# Varying a minibinder against a Pseudomonas DUF3077 protein

The surface covered by this 87-residue helical minibinder was mostly helical itself, with exposed hydrophobic side chains bordered by polar ones and by neighbouring loops and strands. It belonged to a DUF3077 domain-containing protein from Pseudomonas. None of the binders here was made or assayed, and all structures and outcomes are computational predictions.

Target sequence: MYFFVLENDMSRPKNSNKPTLAQESLLTGHSDFYYQNVSADGVRSHPLLAVRGGEDIETALNSASMLLGAVDEIMTSLTDDGIETNTIYGLRFLIESSKALMDSTTGAVMRAKIQGGGQ

Starting binder: SLEEYLQRALELAPEKGRSKVMVLVGAVMGRALEYRQALESSPEERRRALEDLEEARREARDKARELDPELAEEVERFIEAVREALR

Co-folded model of the target and the binder:
């Protein structure tokens, strides 16, 4: 199962059938992450990765939970040994990925609440 | 492709002892993306980014090898795919 795509990928769906998420199962929205710092004109930042839209939100949330579980295990095992630079780098990547996965689900939840809350 | 290998790294995470490898693979991903961006920068930035990527690669590979030869093979395949995607 895969959730992430490169932002420069030109193979995005072109179909104009942008169906509402309310007609299918709850699905992810596009969620950018891993922001690049600087463009050539000094303006930060373009995201380098995104969570794909249209995936099942339960699966996305389970993946985010797994990533945070790995983060928690490593953070819990830290003691007086110090932290290697690439351990820090990796922890940050997993945290950013988890956040993007969670952010990709909030639109579907909000839309479902709005439709159901209309009673 | 690079996206497929990130997904495989995420699938490796739930096993005991594998969280460190998953974190180090995450570091390889971060360094690879920075290296890809550095290709549009100065030669010095490019060289430094490559050195950082190589260090992350060694750490992920070495840690995976400590834990499980089968896991080490998956990590090596991932690292080679990342190098190929960046060329």
């Amino acid at each position: 199962m895969y959730f992430f795509v490169l932002e420069n990928d030109m193979s995005r769906p072109k179909n104009s059938n942008k169906p509402t998420l309310a007609q299918e199962s709850l699905l992810t929205g596009h969620s950018d992450f891993y922001y690049q710092n600087v463009s050539a004109d000094g303006v930060r930042s373009h995201p380098l990765l995104a969570v794909r839209g249209g995936e099942d939100i339960e699966t996305a949330l389970n993946s985010a939970s797994m990533l945070l579980g790995a983060v928690d295990e490593i953070m819990t095992s830290l003691t007086d040994d110090g932290i290697e630079t690439n351990t820090i780098y990796g922890l940050r990547f997993l945290i950013e990925s988890s956040k993007a996965l969670m952010d990709s689900t909030t639109g579907a939840v909000m839309r479902a609440k709005i439709q159901g809350g209309g009673q | 492709s690079l996206e497929e290998y990130l997904q495989r790294a995420l699938e490796l995470a739930p096993e005991k002892g594998r969280s460190k490898v998953m974190v180090l693979v995450g570091a390889v991903m971060g360094r690879a993306l920075e290296y890809r961006q550095a290709l549009e920068s100065s030669p010095e930035e490019r060289r430094r980014a490559l050195e950082d990527l190589e260090e992350a690669r060694r750490e992920a590979r070495d840690k995976a090898r400590e834990l499980d030869p089968e896991l080490a093979e998956e990590v090596e395949r991932f690292i080679e795919a990342v190098r190929e995607a960046l060329r």

The binder's second helix made most of the contacts, lying across target Ala70, Glu73, Ile74 and the stretch from Asn86 to Leu94. Its first helix reached target Tyr2 and Met66, and its third approached target Asn86. A script chose each mutation and applied it to the current lead, the best design up to that point.

## p.Leu10Ile

Leu10, in the binder's first helix, only grazed target Met66 and Leu67. Our calculations indicated that p.Leu10Ile was about neutral toward complex formation, and the starting design remained the lead. Isoleucine rested against target Met66, and binder Glu3 gained contact with target Phe3. These equally sized hydrophobic side chains apparently served the site equally well.

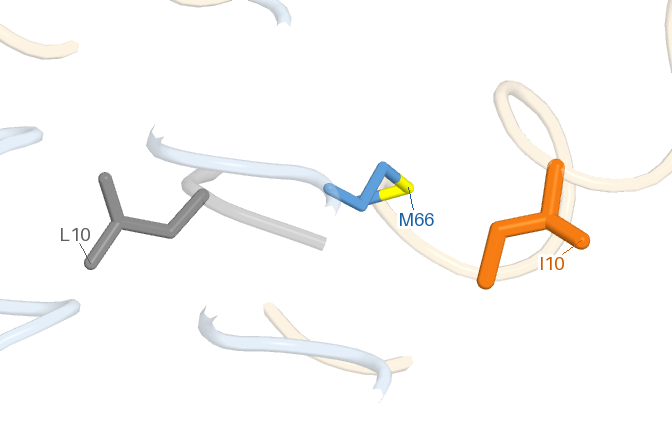
The p.Leu10Ile site beside target Met66, with the old binder laid onto the new pose; close-ups show the old side chain in gray, the new in orange and target residues in blue. Here and below, any dashes link polar atoms that lie close in one sampled model; only those that persist from model to model count as bonds in the text.

## p.Leu33Phe

Binder Leu33, in the second helix, nestled against target Tyr34 and Leu49. Versus the current lead, the p.Leu33Phe variant was predicted to be the weaker binder, and it was dropped. Its placement on the target was uncertain, so no new contacts could be assigned. A rigid aromatic ring may have fitted poorly where leucine had sat.

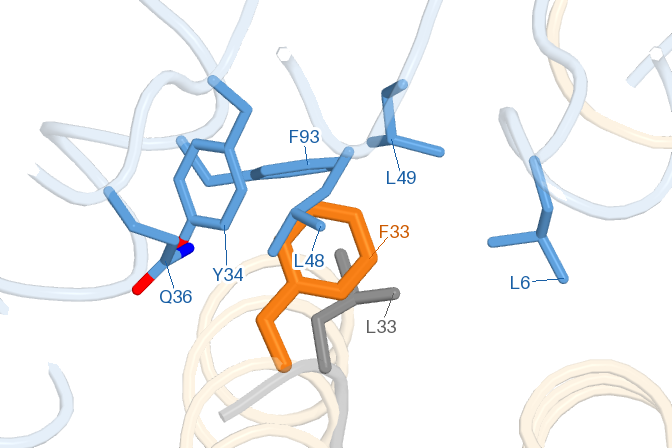
The p.Leu33Phe site with target residues including Tyr34, Leu48, Leu49 and Phe93.

## p.Arg31Ile

Arg31, also in the binder's second helix, hydrogen-bonded to target Asn86 and lay along Tyr89. Carrying p.Arg31Ile, the binder formed a weaker predicted interaction than the current lead, which stayed in place. No reliable binding arrangement emerged. Isoleucine lacks arginine's reach and side-chain hydrogen-bond donors, which plausibly explained the loss.

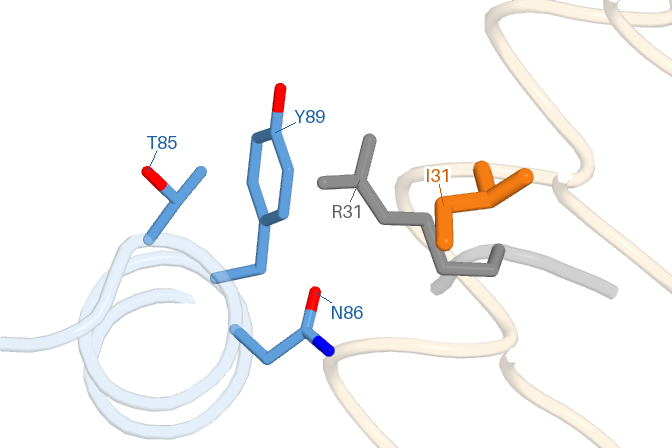
The p.Arg31Ile site with target Thr85, Asn86 and Tyr89.

## p.Arg36Pro

Further along that helix, binder Arg36 just brushed target Leu6 and Asn8. Benchmarked against the current lead, the p.Arg36Pro variant ranked far lower for predicted binding and was discarded. The complex could not be modelled with confidence. Proline has no backbone NH to donate within a helix, so distortion of the main binding helix seemed a likelier cause than the loss of marginal contacts.

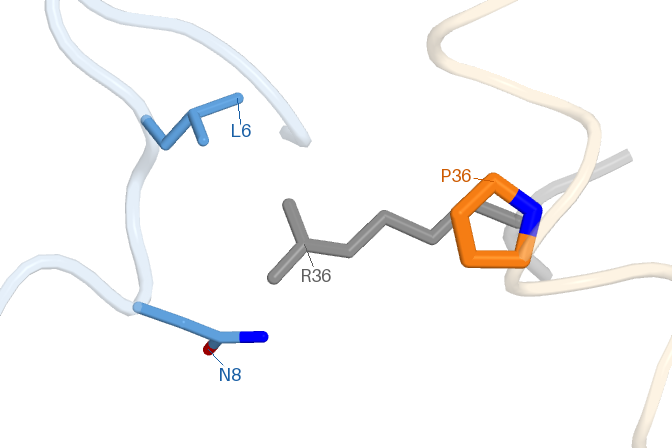
The p.Arg36Pro variant laid onto the earlier design's pose, with target Leu6 and Asn8.

## p.Ala56Lys

Ala56, in the binder's third helix, made glancing contact with target Asn86. Our calculations indicated that p.Ala56Lys strongly disfavored complex formation, so it was not kept. The variant's position on the target was unresolved. A long, charged lysine may have crowded the region where binder Arg31 and Glu59 hydrogen-bonded to target Asn86.

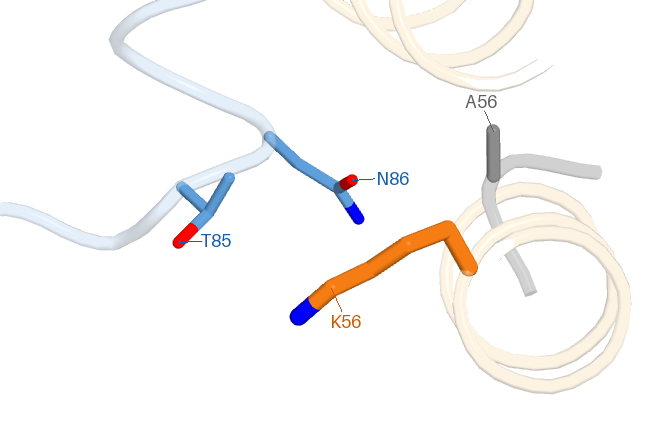
The p.Ala56Lys site with target Thr85 and Asn86.

## p.Gly30Val

Binder Gly30, in the second helix, hydrogen-bonded through its backbone to target Tyr34. Versus the current lead, the p.Gly30Val variant was expected to be much the weaker binder, and it was set aside. No dependable model of the complex was obtained. Glycine lets a partner come right up to the backbone, and valine's branched side chain probably obstructed that approach.

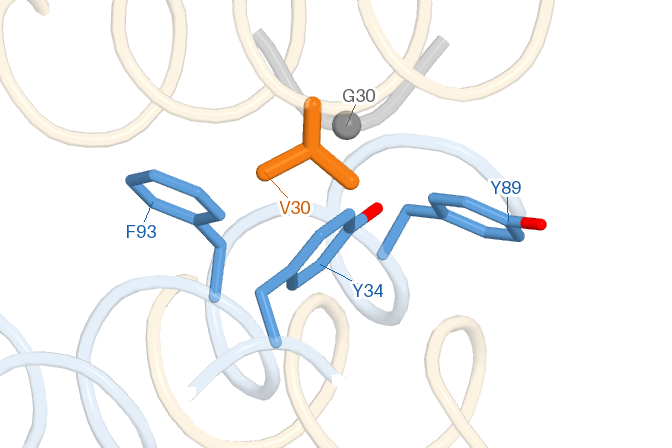
The p.Gly30Val variant laid onto the earlier design's pose, with target Tyr34, Tyr89 and Phe93.

## p.Ser19Tyr

Ser19, early in the binder's second helix, touched target Ala70, Glu73 and Ile74 and hydrogen-bonded to Glu73. Carrying p.Ser19Tyr, the binder formed a predicted interaction that roughly matched that of the current lead, which was retained.

Tyrosine still met target Ala70 and Glu73, but without the hydrogen bond or the Ile74 contact. Elsewhere, binder Leu86 reached target Leu48, while binder Glu59 lost its hydrogen bond to target Asn86. Gains and losses may have cancelled.

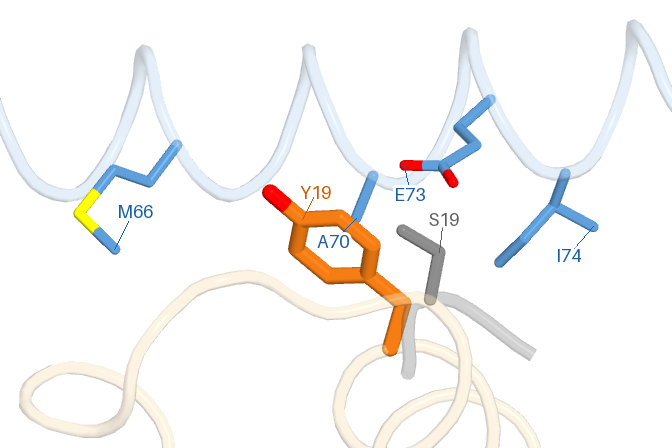
The p.Ser19Tyr site with target Met66, Ala70, Glu73 and Ile74.

## p.Ala27His

Binder Ala27, midway along the second helix, sat against target Asn86. Benchmarked against the current lead, the p.Ala27His variant ranked far lower for computed binding and was rejected. It could not be placed reliably on the target. Histidine's ring was probably too bulky for a spot where the two helices ran close together.

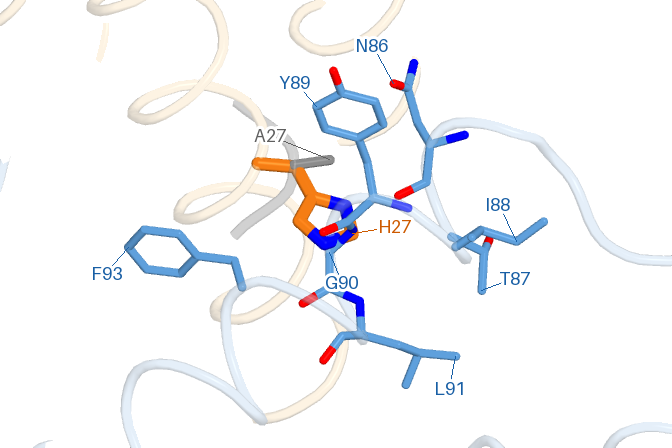
The p.Ala27His variant laid onto the earlier design's pose, with target residues including Asn86, Tyr89 and Gly90.

## p.Ala60Leu

Ala60, in the binder's third helix, had no consistent contact with the target. Our calculations indicated that p.Ala60Leu strongly favored complex formation, and this variant became the current lead. Leucine had no consistent target contact either, so direct interactions did not explain the gain. The larger hydrophobic side chain may have filled space between the binder's own helices and steadied its binding face.

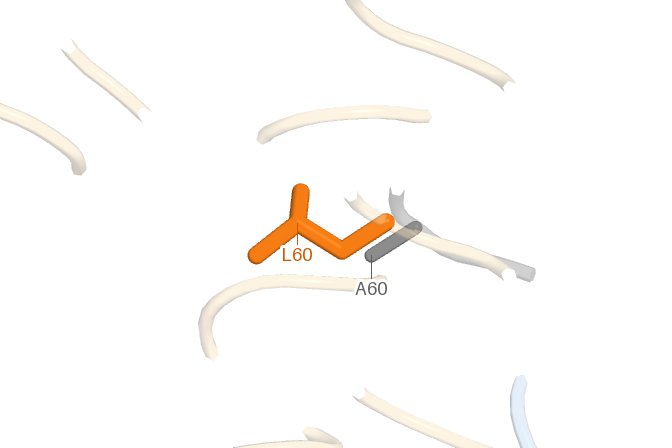
The p.Ala60Leu site, with no target residue close enough to be drawn.

## p.Glu55Gln

Binder Glu55, in the third helix, lay at the fringe of target Asn86. Versus the current lead, now containing Leu60, the p.Glu55Gln variant was predicted to be the weaker binder and was not adopted. Glutamine grazed target Asn86 just as lightly, and binder Arg31 gained a hydrogen bond to target Tyr89. These contacts did not account for the decline, though the lost negative charge might have helped position nearby binder arginines.

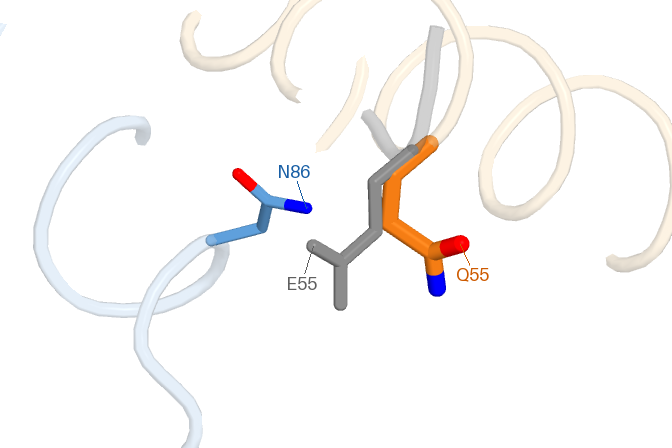
The p.Glu55Gln site with target Asn86.

## p.Val23Ala

In the current lead, Val23 of the second helix fitted among target Ile74, Thr87, Gly90 and Leu94. Carrying p.Val23Ala, the binder formed a computed interaction about as strong as before, and valine was kept.

Alanine retained only the contact with target Gly90, and binder Lys20 lost touch with target Ile74. However, binder Leu10 met target Phe93, and the backbone of binder Gly17 hydrogen-bonded to target Glu73. A small resettling of the binder may have compensated for the smaller side chain.

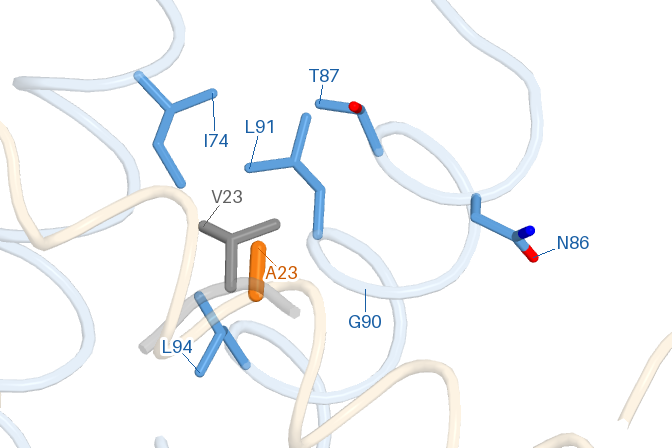
The p.Val23Ala site with target residues including Ile74, Thr87, Gly90 and Leu94.

## p.Pro14Asn

Pro14, at the end of the binder's first helix, had touched target Met66 in the starting design but made no lasting target contact in the current lead. Benchmarked against that lead, the p.Pro14Asn variant ranked higher for predicted binding and replaced it, with Leu60 carried along.

Asparagine lay against target Met66, as did binder Glu11 and Met22. Meanwhile, binder Leu6 lost contact with target Phe4, and binder Met22 and Val23 with target Leu94. Removing proline's backbone constraint may have let this end of the helix settle around target Met66.

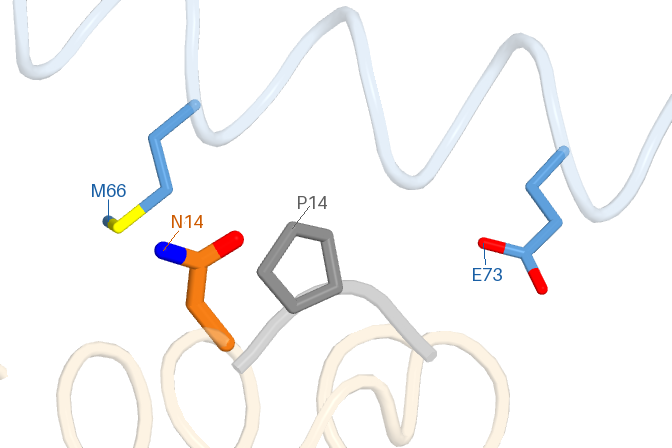
The p.Pro14Asn site with target Met66 and Glu73.

## p.Ser1Tyr

Ser1, at the binder's N terminus, only skimmed target Tyr2. Our calculations indicated that p.Ser1Tyr strongly disfavored complex formation, so the p.Pro14Asn/p.Ala60Leu lead stood. The new tyrosine found no regular partner on the target, and losing so faint a contact hardly explained the drop. Serine often caps the start of a helix, a role tyrosine may have filled poorly.

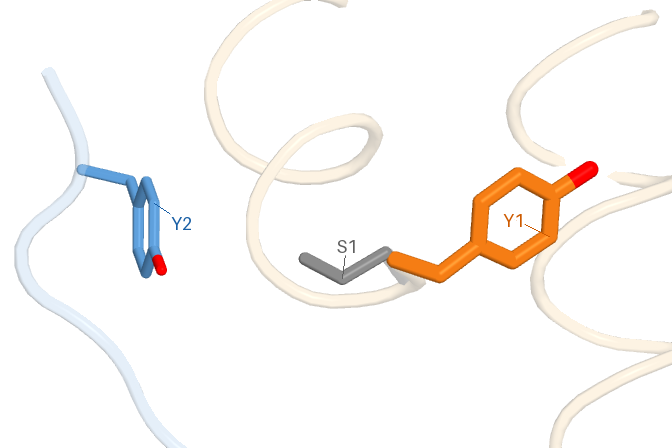
The p.Ser1Tyr site with target Tyr2.

## p.Arg46Ala

Arg46, in the binder's third helix, did not engage the target consistently. Versus the current lead, the p.Arg46Ala variant was predicted to be about an equally good binder, and it was not carried forward. Alanine likewise stayed clear of the target. Both residues suit helices, and the positive charge apparently mattered little here.

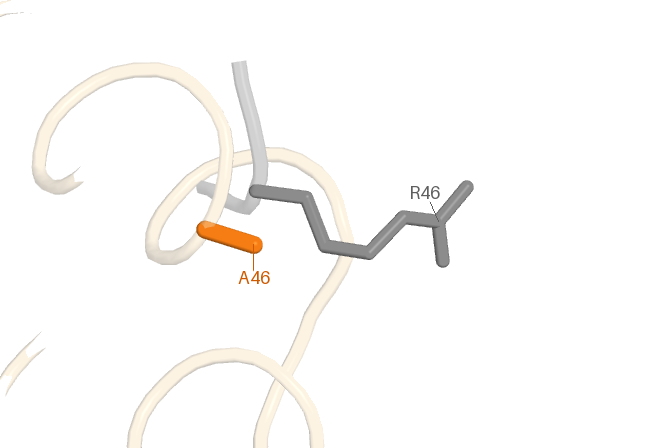
The p.Arg46Ala site, with no target residue near enough to be drawn.

## p.Glu34Ala

Binder Glu34, in the second helix, leaned on target Tyr89, hydrogen-bonded to it and formed a salt bridge with target Arg92. Carrying p.Glu34Ala, the binder formed a modelled interaction comparable to that of the current lead, which was unchanged.

Alanine kept none of those contacts. Binder Leu6 gained target Phe93, while binder Glu3, Val23 and Ala27 lost target Leu6, Leu91 and Tyr89, respectively. Polar pairs compete with water, so glutamate's bonds may have offered little net benefit.

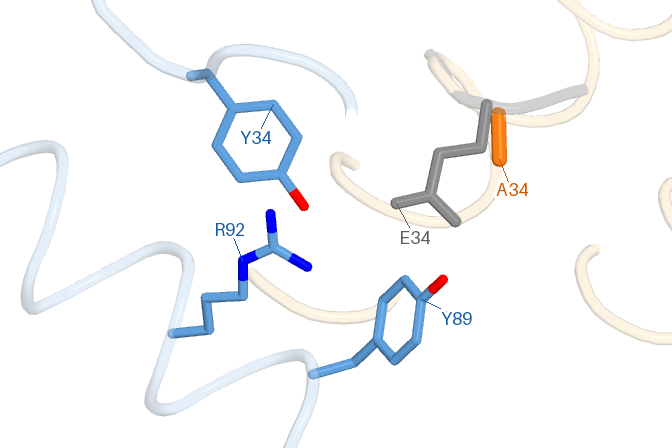
The p.Glu34Ala site with target Tyr34, Tyr89 and Arg92.

## p.Glu3Gln

Glu3, in the binder's first helix, lay along target Tyr2, Phe4, Val5 and Leu6 and hydrogen-bonded to the backbone of that leucine. Benchmarked against the current lead, the p.Glu3Gln variant ranked about equally for predicted binding and was not taken up. Glutamine kept only the contacts with target Tyr2 and Phe4, suggesting that the charge and hydrogen bond were dispensable.

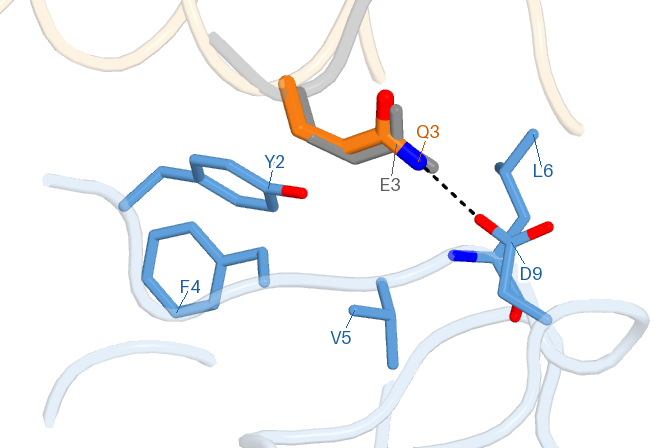
The p.Glu3Gln site with target Tyr2, Phe4, Val5, Leu6 and Asp9.

## p.Arg57Tyr

Binder Arg57, in the third helix, had no persistent target contact. Our calculations indicated that p.Arg57Tyr was roughly neutral toward complex formation, and the current lead stayed. Tyrosine did not engage the target either, which probably explained the tolerance. Binder Arg31 gained a hydrogen bond to target Tyr89, while binder Glu3, Val23 and Ala27 lost their respective contacts with target Leu6, Leu91 and Tyr89.

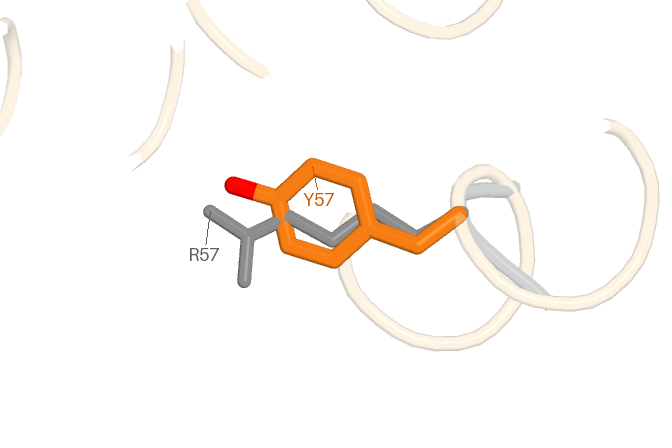
The p.Arg57Tyr site, with no target residue within drawing range.

## The resulting design

The best design overall was p.Pro14Asn/p.Ala60Leu. It ranked far above the starting binder for predicted binding, and its interface was modelled with confidence.

Final binder: SLEEYLQRALELANEKGRSKVMVLVGAVMGRALEYRQALESSPEERRRALEDLEEARRELRDKARELDPELAEEVERFIEAVREALR

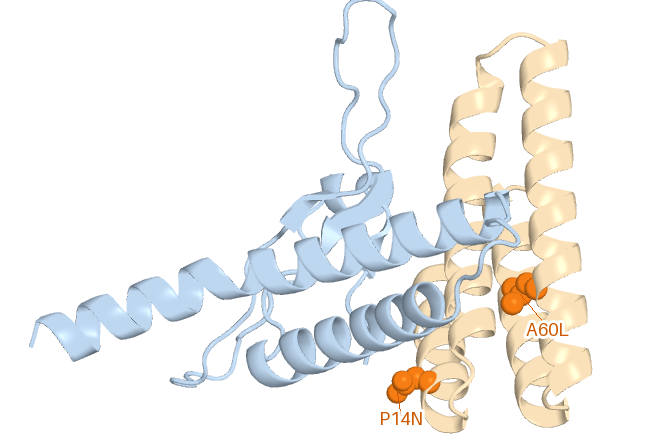
The whole final complex, with the target in pale blue, the binder in pale orange and the side chains that differ from the start as orange spheres.

## What this target wants from a binder

The predictions favored an unbroken second helix running close to the target. On the binder, they supported glycine at position 30 beside target Tyr34, alanine at 27 against target Asn86 and Tyr89, arginine at 31 hydrogen-bonding to target Asn86, and leucine at 33 against target Tyr34, Leu48 and Leu49. Binder Met22 and Met29 covered target Leu67 and Phe93, respectively, although neither was varied.

Around that core, the calculations preferred binder Asn14 beside target Met66 and, most strongly, Leu60, which made no consistent target contact. Binder positions 3, 10, 19, 23, 34, 46 and 57 each tolerated the substitution tried, even where hydrogen bonds or a salt bridge disappeared.

The changes to avoid, according to the predictions, were larger side chains at binder positions 27, 30 and 56, proline at 36 and tyrosine at 1, and, with smaller penalties, isoleucine at 31, phenylalanine at 33 and glutamine at 55.